Researcher: The target is a metal-binding protein from Pseudomonadota.

Target sequence: MSDSIHGHQVMELMLAHGQSLTKEALKSLMHKEFGEQARFHTCSAKEMDADELIAFLEKKGKFIHSEDGIETAADRICSH

Starting nanobody sequence: QVQLVESGGGLVQAGGSLRLSCAASGFSISTYVARWYRQAPGKEREWVAAISSSGSIIYYADSVKGRFTISRDNAKNTVYLQMNSLKPEDTAVYYCNVLEVDDDLYVYGYWGQGTQVTVSA

Predicted complex (target, then binder):
């Protein structure tokens, strides 16, 4: 997508960051990595700003909440 | 069958260097976030470094910044950890971890079995 960032790229950012983030910190990272004017999409939603994408991911149950903020984690990991 | 195999570990003197490799087979690593972890005896596994699937987003633990470099070569289906200026406290088993986020936002991945790094004083 030439001008829109897929939500999986935001989840990749969270996985690469590796530590819990406040929603404000996540928004700041998204702006830093993708630009303050970036638009986001998923298979079922388009034309979101960073706040809207964060809300979308939360509604989809993609965050693990703790006292230090949010993170995402694997749904399944195999050892090989 | 899927495999994720770390190599390149060994015994090295403090101040030395090692390059770890994490080679994938049975799947393409190109859509995976790659991460290195390490676990010293009696300690919990700790995160060391991560690199996004494209290679454009890279993070390091504070304890290794400036000394370690994570990289990837998707054509060779391999992730690397270049470790310079090694210290005795870097002694650990190093594990490769890869995670893919699919278009439905599910996260799947693999751990390798680890490679031992021992840094002598």
């Amino acid at each position: 997508m030439s001008d829109s960032i897929h939500g999986h790229q935001v989840m990749e950012l969270m996985l690469a960051h590796g530590q819990s983030l406040t929603k404000e910190a996540l928004k700041s990272l998204m702006h830093k990595e993708f630009g303050e004017q970036a638009r986001f999409h998923t298979c079922s939603a388009k034309e979101m700003d960073a706040d809207e994408l964060i809300a979308f991911l939360e509604k989809k149950g993609k965050f693990i909440h703790s006292e230090d903020g949010i993170e995402t984690a694997a749904d399944r990991i195999c050892s090989h | 069958q899927v495999q994720l195999v770390e190599s390149g570990g060994g015994l090295v003197q403090a101040g030395g260097s090692l390059r770890l490799s994490c080679a994938a087979s049975g799947f393409s690593i190109s859509t995976y976030v790659a991460r290195w972890y390490r676990q010293a005896p009696g300690k919990e596994r700790e995160w060391v470094a991560a690199i996004s699937s494209s290679g454009s987003i890279i993070y390091y633990a504070d304890s290794v910044k400036g000394r370690f470099t994570i990289s990837r070569d998707n054509a060779k289906n391999t992730v690397y950890l270049q470790m310079n200026s090694l210290k005795p406290e870097d002694t650990a088993v190093y594990y490769c971890n890869v995670l893919e986020v699919d278009d439905d936002l599910y996260v799947y991945g693999y751990w390798g079995q680890g490679t031992q790094v021992t840094v002598s004083a």

Modeller: Every structure and every effect on binding here comes from a computed prediction of the interface, not from measurement.

Researcher: With each chain numbered sequentially, what does Y59V do in the binder's CDR2?

Modeller: Tyr59 rests against the target's Leu13, Ala16 and His17. With valine, predicted binding is reduced, so the starting sequence remains the working design. Val59 keeps Ala16 and His17 but no longer reaches Leu13, while the binder's Trp47 picks up target Gly18. The shorter side chain probably gives up packing without offering a polar bond in return.

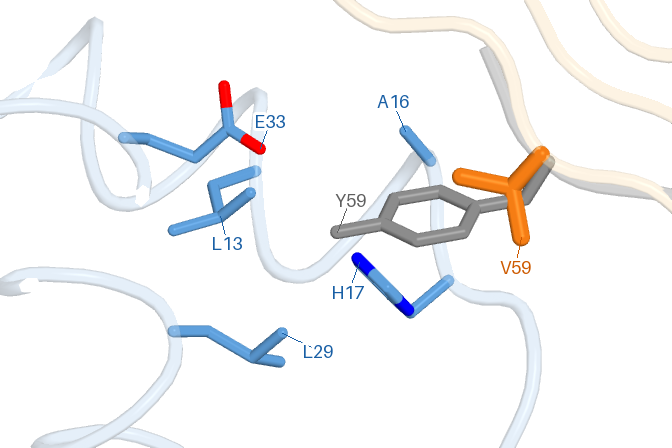
Y59V is shown with the old side chain in gray, the new one in orange, and target Leu13, Ala16 and His17 in blue. The close-ups each come from a single predicted structure, whose polar contacts are dashed; the discussion ignores those that don't recur across predictions.

Researcher: What about G109N, in CDR3?

Modeller: Gly109 pairs its backbone with the backbones of target Arg76 and Cys78 through hydrogen bonds. Computed binding goes down. The mutant cannot be placed reliably, so its contacts are unknown, though a side chain may be awkward to accommodate so close to the target's strand.

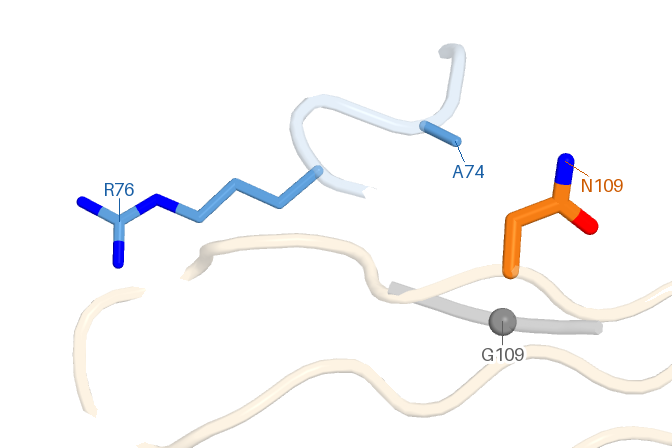
G109N is shown beside target Ala74 and Arg76.

Researcher: And V101T, in the same loop?

Modeller: Val101 lies against His8 and Met11 on a target helix. This mutant is a poorer predicted binder. Thr101 touches the same pair, and small shifts elsewhere don't clearly explain the result. Threonine has nearly valine's shape, so the cost may come from partly burying a hydroxyl that has no partner.

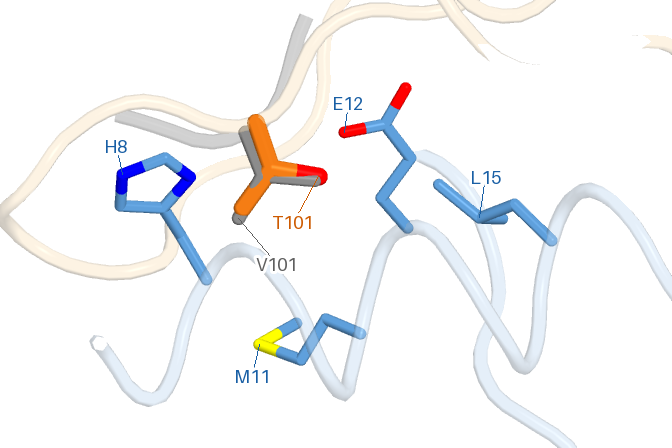
V101T is shown with target His8, Met11, Glu12 and Leu15.

Researcher: How does G109R fare?

Modeller: It replaces the glycine that pairs with target Arg76 and Cys78, and predicted binding is greatly reduced. No dependable structure emerges. My inference is that a long, charged side chain interferes with the close approach of the two backbones.

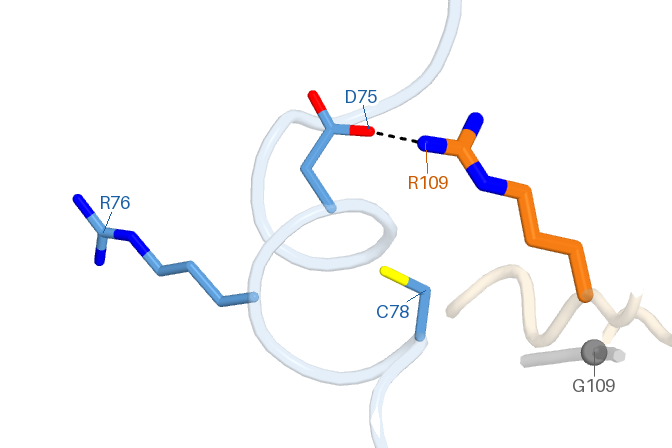
G109R appears with target Asp75, Arg76 and Cys78.

Researcher: What happens with a hydrophobic residue there, G109I?

Modeller: The same backbone bonds to target Arg76 and Cys78 are at stake. Computed binding goes down sharply, again without a trustworthy placement. Since polar, charged and hydrophobic replacements all lose, glycine's small size or backbone freedom is probably what matters.

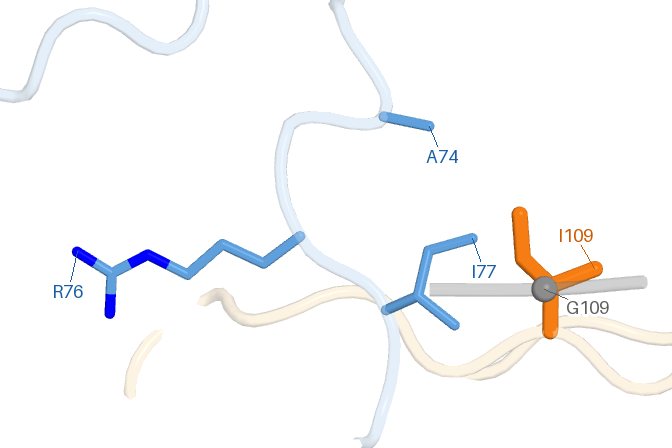
G109I appears with target Ala74, Arg76 and Ile77.

Researcher: Back in CDR2, what does I57F do?

Modeller: Ile57 contacts target Leu13 and Glu33. Predicted binding is improved, and I57F enters the working design. Phe57 keeps both contacts and reaches target Phe34. Elsewhere, the binder's Trp47 gains target His17 and Gly18, while its Val107 loses target Ala73. The larger ring plausibly covers this partly hydrophobic patch more fully.

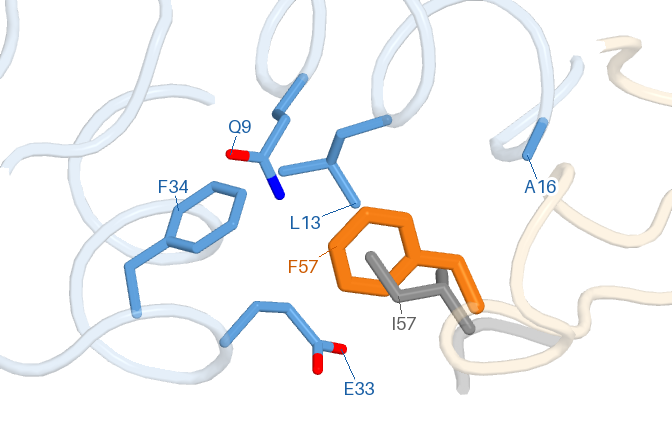
I57F is shown among target Leu13, Ala16, Glu33 and Phe34.

Researcher: What comes of Y59E/N97G/L105I?

Modeller: In the working design, Tyr59 touches target Leu13, Ala16 and His17 and now hydrogen-bonds to Glu33. In CDR3, Asn97 only grazes target Ile77, while Leu105 nestles against target Gly7, His8, Met11 and Lys62, with a backbone hydrogen bond to that lysine. The mutant is a far poorer predicted binder. Its position on the target is uncertain, and no single replacement can be blamed. A new charge, a looser backbone and altered branching could each contribute.

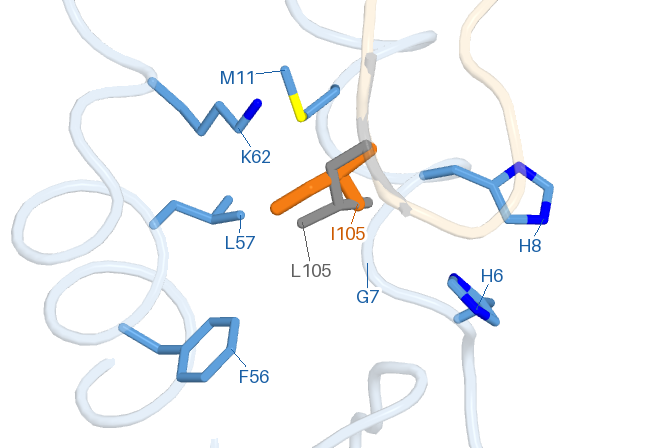
L105I is shown with target residues including Gly7, His8, Met11 and Lys62.

Researcher: What about S53E, in CDR2?

Modeller: Ser53 hydrogen-bonds to target Glu12 through both its backbone and its hydroxyl. Predicted binding is reduced. Glu53 loses both bonds and brings its negative charge close to Glu12, so lost bonding and repulsion are the likely costs.

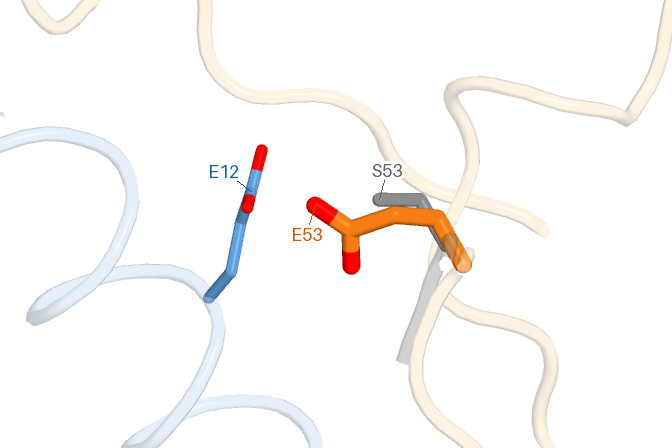
S53E is shown next to target Glu12.

Researcher: And Y59F, which removes just a hydroxyl?

Modeller: That hydroxyl bonds to target Glu33, while the ring lies on target Leu13, Ala16 and His17. Predicted binding is essentially unchanged, and the working design keeps tyrosine. Phe59 retains the ring contacts without the hydrogen bond, which suggests that the bond adds little.

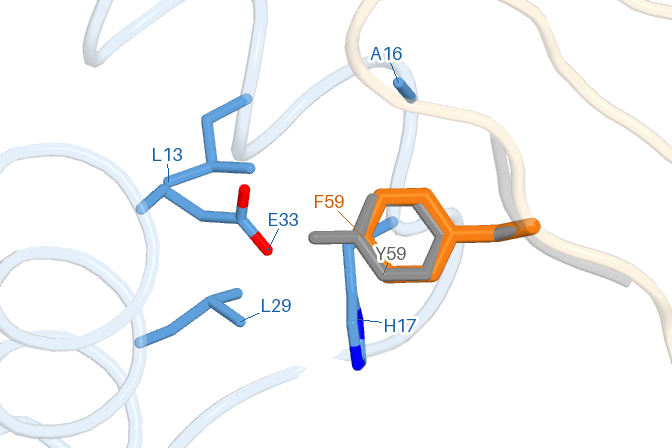
Y59F appears with target Leu13, Ala16, His17 and Glu33.

Researcher: How does Y59H compare?

Modeller: Starting from the same tyrosine contacts, computed binding stays about level, so the replacement isn't adopted. His59 touches target His17 and hydrogen-bonds to its backbone, giving up Leu13, Ala16 and Glu33. The binder's Phe57 gains target Ala16 and His17 and leaves Phe34. The new interactions seem to offset the lost ones.

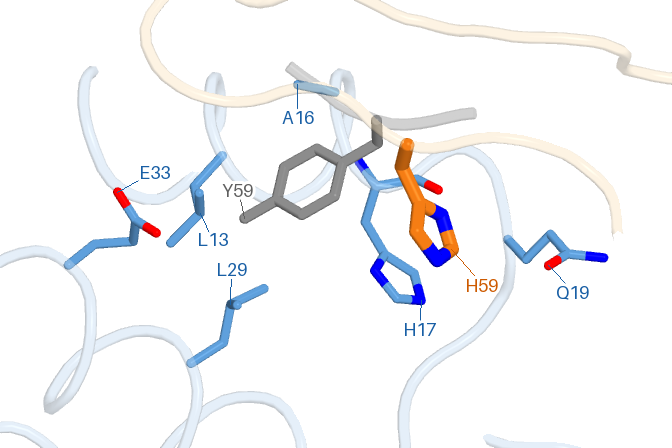
Y59H appears with target Leu13, Ala16, His17 and Gln19.

Researcher: What does S53M/V101I/L105H do?

Modeller: Ser53 bonds to target Glu12, Val101 and Leu105 share target His8 and Met11, and Leu105 also meets target Gly7 and Lys62. Computed binding goes down steeply. There is no reliable structure to read contacts from. Losing the serine hydroxyl while reshaping two neighbouring hydrophobic contacts may spoil the fit along the helix, but the effects can't be separated.

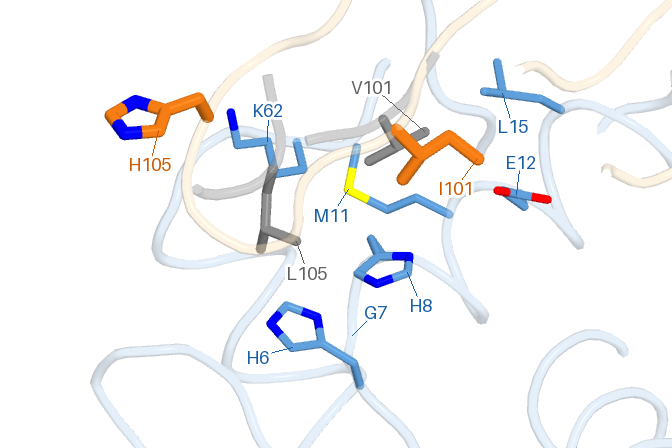
L105H and V101I are laid onto the earlier design's pose, near target His8, Met11 and Lys62.

Researcher: What about Y59N?

Modeller: Tyr59 has its ring on target Leu13, Ala16 and His17 and its hydroxyl bonded to Glu33. The mutant is a better predicted binder, so the working design becomes I57F/Y59N. Asn59 touches target His17 and hydrogen-bonds to both its backbone and its side chain. The binder's Phe57 trades target Phe34 for Ala16, and its CDR1 residues Val33 and Arg35 gain target Leu15. Well-placed polar bonds apparently more than repay the lost ring. That fits histidine breaking even with only the backbone bond, and valine losing with neither.

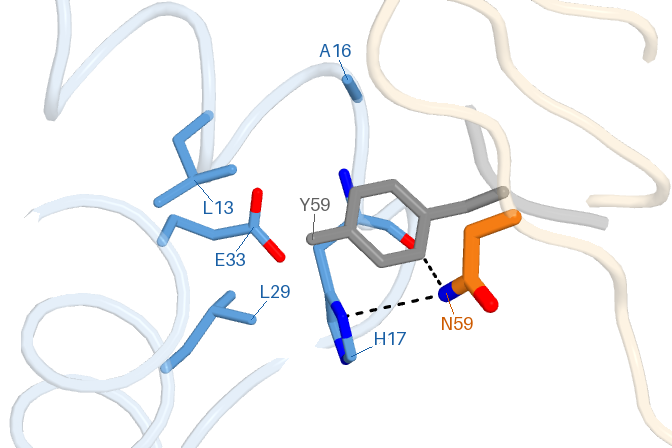
Y59N is shown with target Leu13, Ala16, His17 and Glu33.

Researcher: In CDR3, what happens with Y106G?

Modeller: Tyr106 only brushes target Lys62 and Asp75. Predicted binding is reduced. Gly106 is just as peripheral, while the binder's Arg35 loses target Leu15 and its Val107 regains target Ala73. The local contacts don't explain the drop, although glycine might make the loop too flexible.

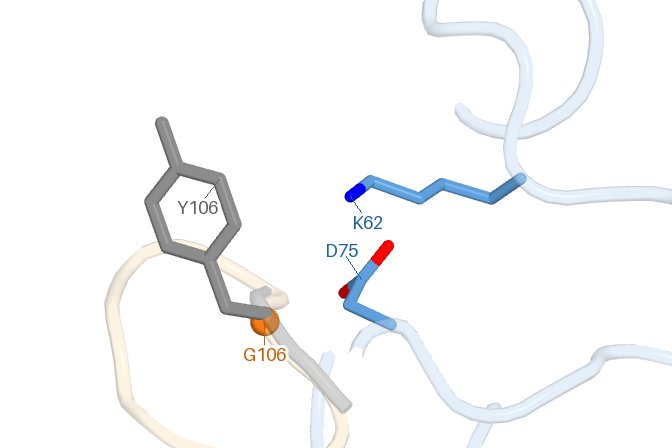
Y106G is shown near target Lys62 and Asp75.

Researcher: How does S53E behave now that Asn59 is present?

Modeller: Ser53 still holds target Glu12 through its backbone and side chain. Computed binding goes down here too. Glu53 presses against Glu12 without those bonds, putting like charges together. The binder's Val101 gains packing and a backbone hydrogen bond with Glu12, but that seems insufficient compensation.

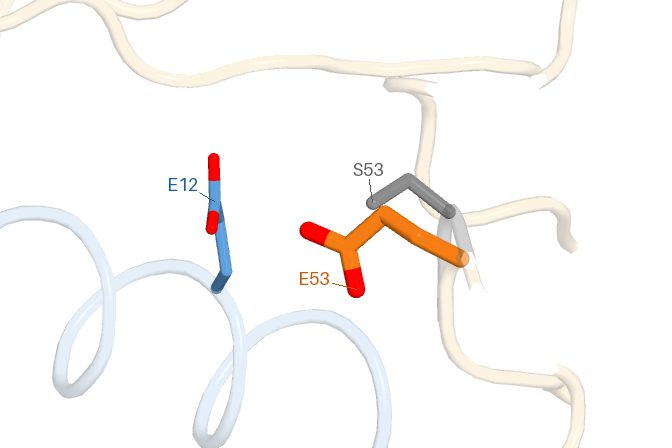
S53E appears beside target Glu12.

Researcher: And Y106L?

Modeller: This again replaces the tyrosine that skims target Lys62 and Asp75, and the result is a poorer predicted binder. Leu106 hardly touches them either. The binder's Arg35 and Tyr110 lose target Leu15 and His80, respectively. With both glycine and leucine losing, tyrosine may help indirectly by supporting the loop's shape.

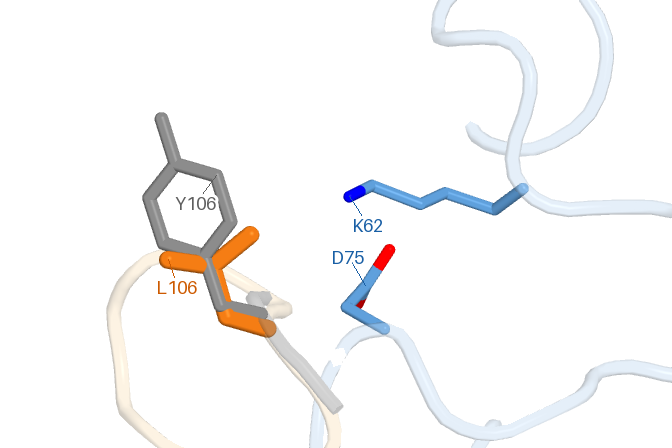
Y106L is shown near target Lys62 and Asp75.

Researcher: What does S53K/L105Q/V107Y do?

Modeller: Ser53 bonds to target Glu12, and Leu105 contacts target His8, Met11 and Lys62. Val107, in CDR3, touches target Ala74 and pairs its backbone with Asp75 and Arg76. Predicted binding is greatly reduced.

Lys53 forms a salt bridge with target Glu12, and Gln105 touches target Met11 and Thr42, keeping the backbone bond to Lys62 but losing His8. Tyr107 spreads over target Met11, Leu15 and Thr72 through Ala74, and hydrogen-bonds to Thr72. However, its backbone pairing disappears, as does the bond from binder Gly109 to target Arg76. The new side-chain contacts probably cannot make up for a partly unzipped strand, though no one replacement is isolated as the cause.

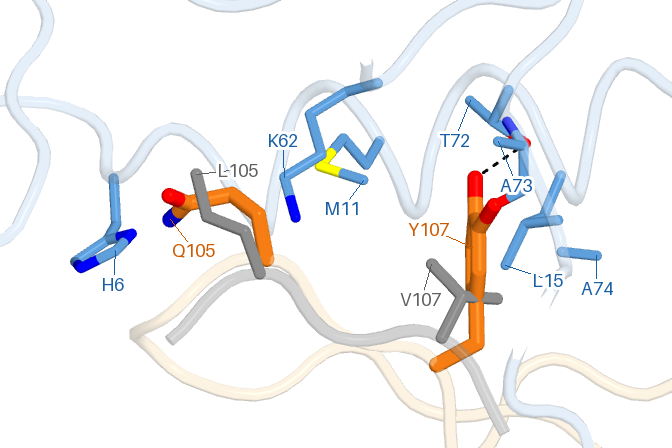
L105Q and V107Y appear with target Met11, Leu15, Lys62, Thr72 and Ala74.

Researcher: What about R35E/S53N/G109V?

Modeller: Arg35 leans on target Leu15, Ser53 bonds to target Glu12, and Gly109 pairs with target Arg76 and Cys78. Computed binding goes down. Glu35 and Asn53 scarcely reach the target. Val109 keeps the backbone pairing and touches target Ala74 and Ile77, so a side chain can fit here, but the binder's Leu99 and Trp111 both lose Ile77. Valine may displace those neighbours, although the contacts lost at the other two positions could matter as much.

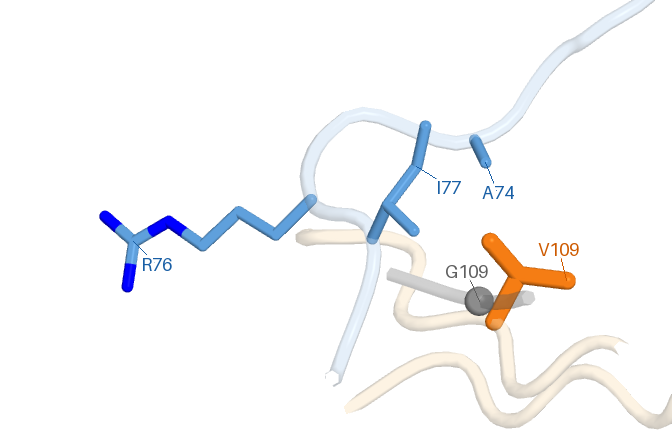
G109V is shown with target Ala74, Arg76 and Ile77.

Researcher: How does S53E/F57Y/Y106G fare?

Modeller: Ser53 bonds to target Glu12, Phe57 covers target Leu13, Ala16, His17, Leu29 and Glu33, and Tyr106 grazes target Lys62 and Asp75. Predicted binding is improved, and all three replacements join the working design.

Tyr57 keeps the ring contacts and adds a hydrogen bond to target His17. Glu53 sits against the like-charged target Glu12, and Gly106 stays peripheral. The binder's Val101 gains target Glu12, and its Val107 gains target Thr72 and Ala73. The new hydrogen bond may help, but F57Y is never seen alone. Since S53E and Y106G each reduce predicted binding on this same background, the gain can only be assigned to the combination.

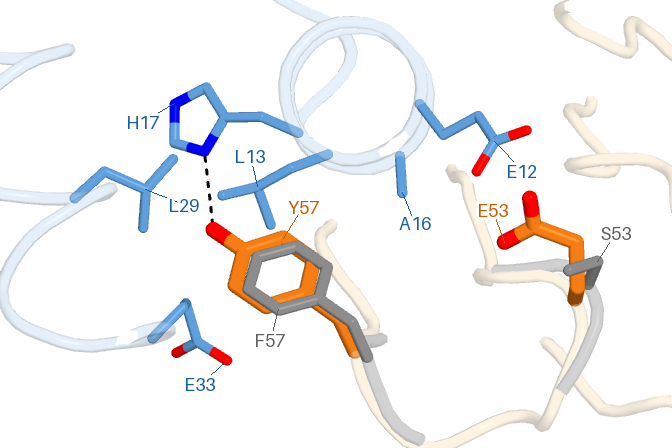
F57Y and S53E are shown with target Glu12, Leu13, Ala16, His17, Leu29 and Glu33.

Researcher: Which design is best overall?

Modeller: It is the one carrying S53E/I57Y/Y59N/Y106G relative to the start. It is a far better predicted binder than the starting nanobody, and its interface is modelled with confidence.

Final sequence: QVQLVESGGGLVQAGGSLRLSCAASGFSISTYVARWYRQAPGKEREWVAAISESGSYINYADSVKGRFTISRDNAKNTVYLQMNSLKPEDTAVYYCNVLEVDDDLGVYGYWGQGTQVTVSA

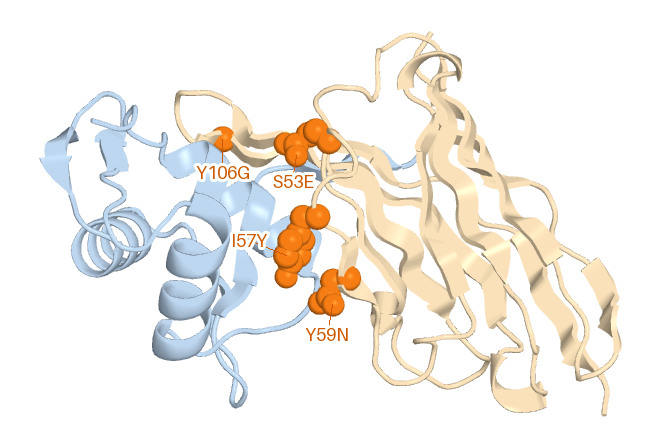
The whole final complex shows the target in pale blue and the binder in pale orange, with side chains that differ from the start as orange spheres.

Researcher: So what does this target want from a binder?

Modeller: The predictions favor backbone pairing along the target's Asp75 to His80, supplied by binder Val107, Gly109 and Trp111. Glycine is preferred at 109, where every mutant with a side chain is a poorer predicted binder. Beside that strand, they favor keeping aliphatic residues at binder positions 99, 101 and 105, against target His8, Met11, Leu15 and Ile77. Even a similarly shaped polar residue is disfavored at 101.

In CDR2, they favor an aromatic ring at 57 over target Leu13 and its neighbours, and asparagine at 59 to hydrogen-bond with target His17. Binder positions 53 and 106 depend on context: serine and tyrosine beat the single replacements tried, and glutamate and glycine come out ahead only together with Tyr57.

The predictions argue against placing an acid beside target Glu12 as a lone change, shrinking binder position 59 without adding hydrogen bonds, and gaining side-chain contacts at the expense of the backbone pairing.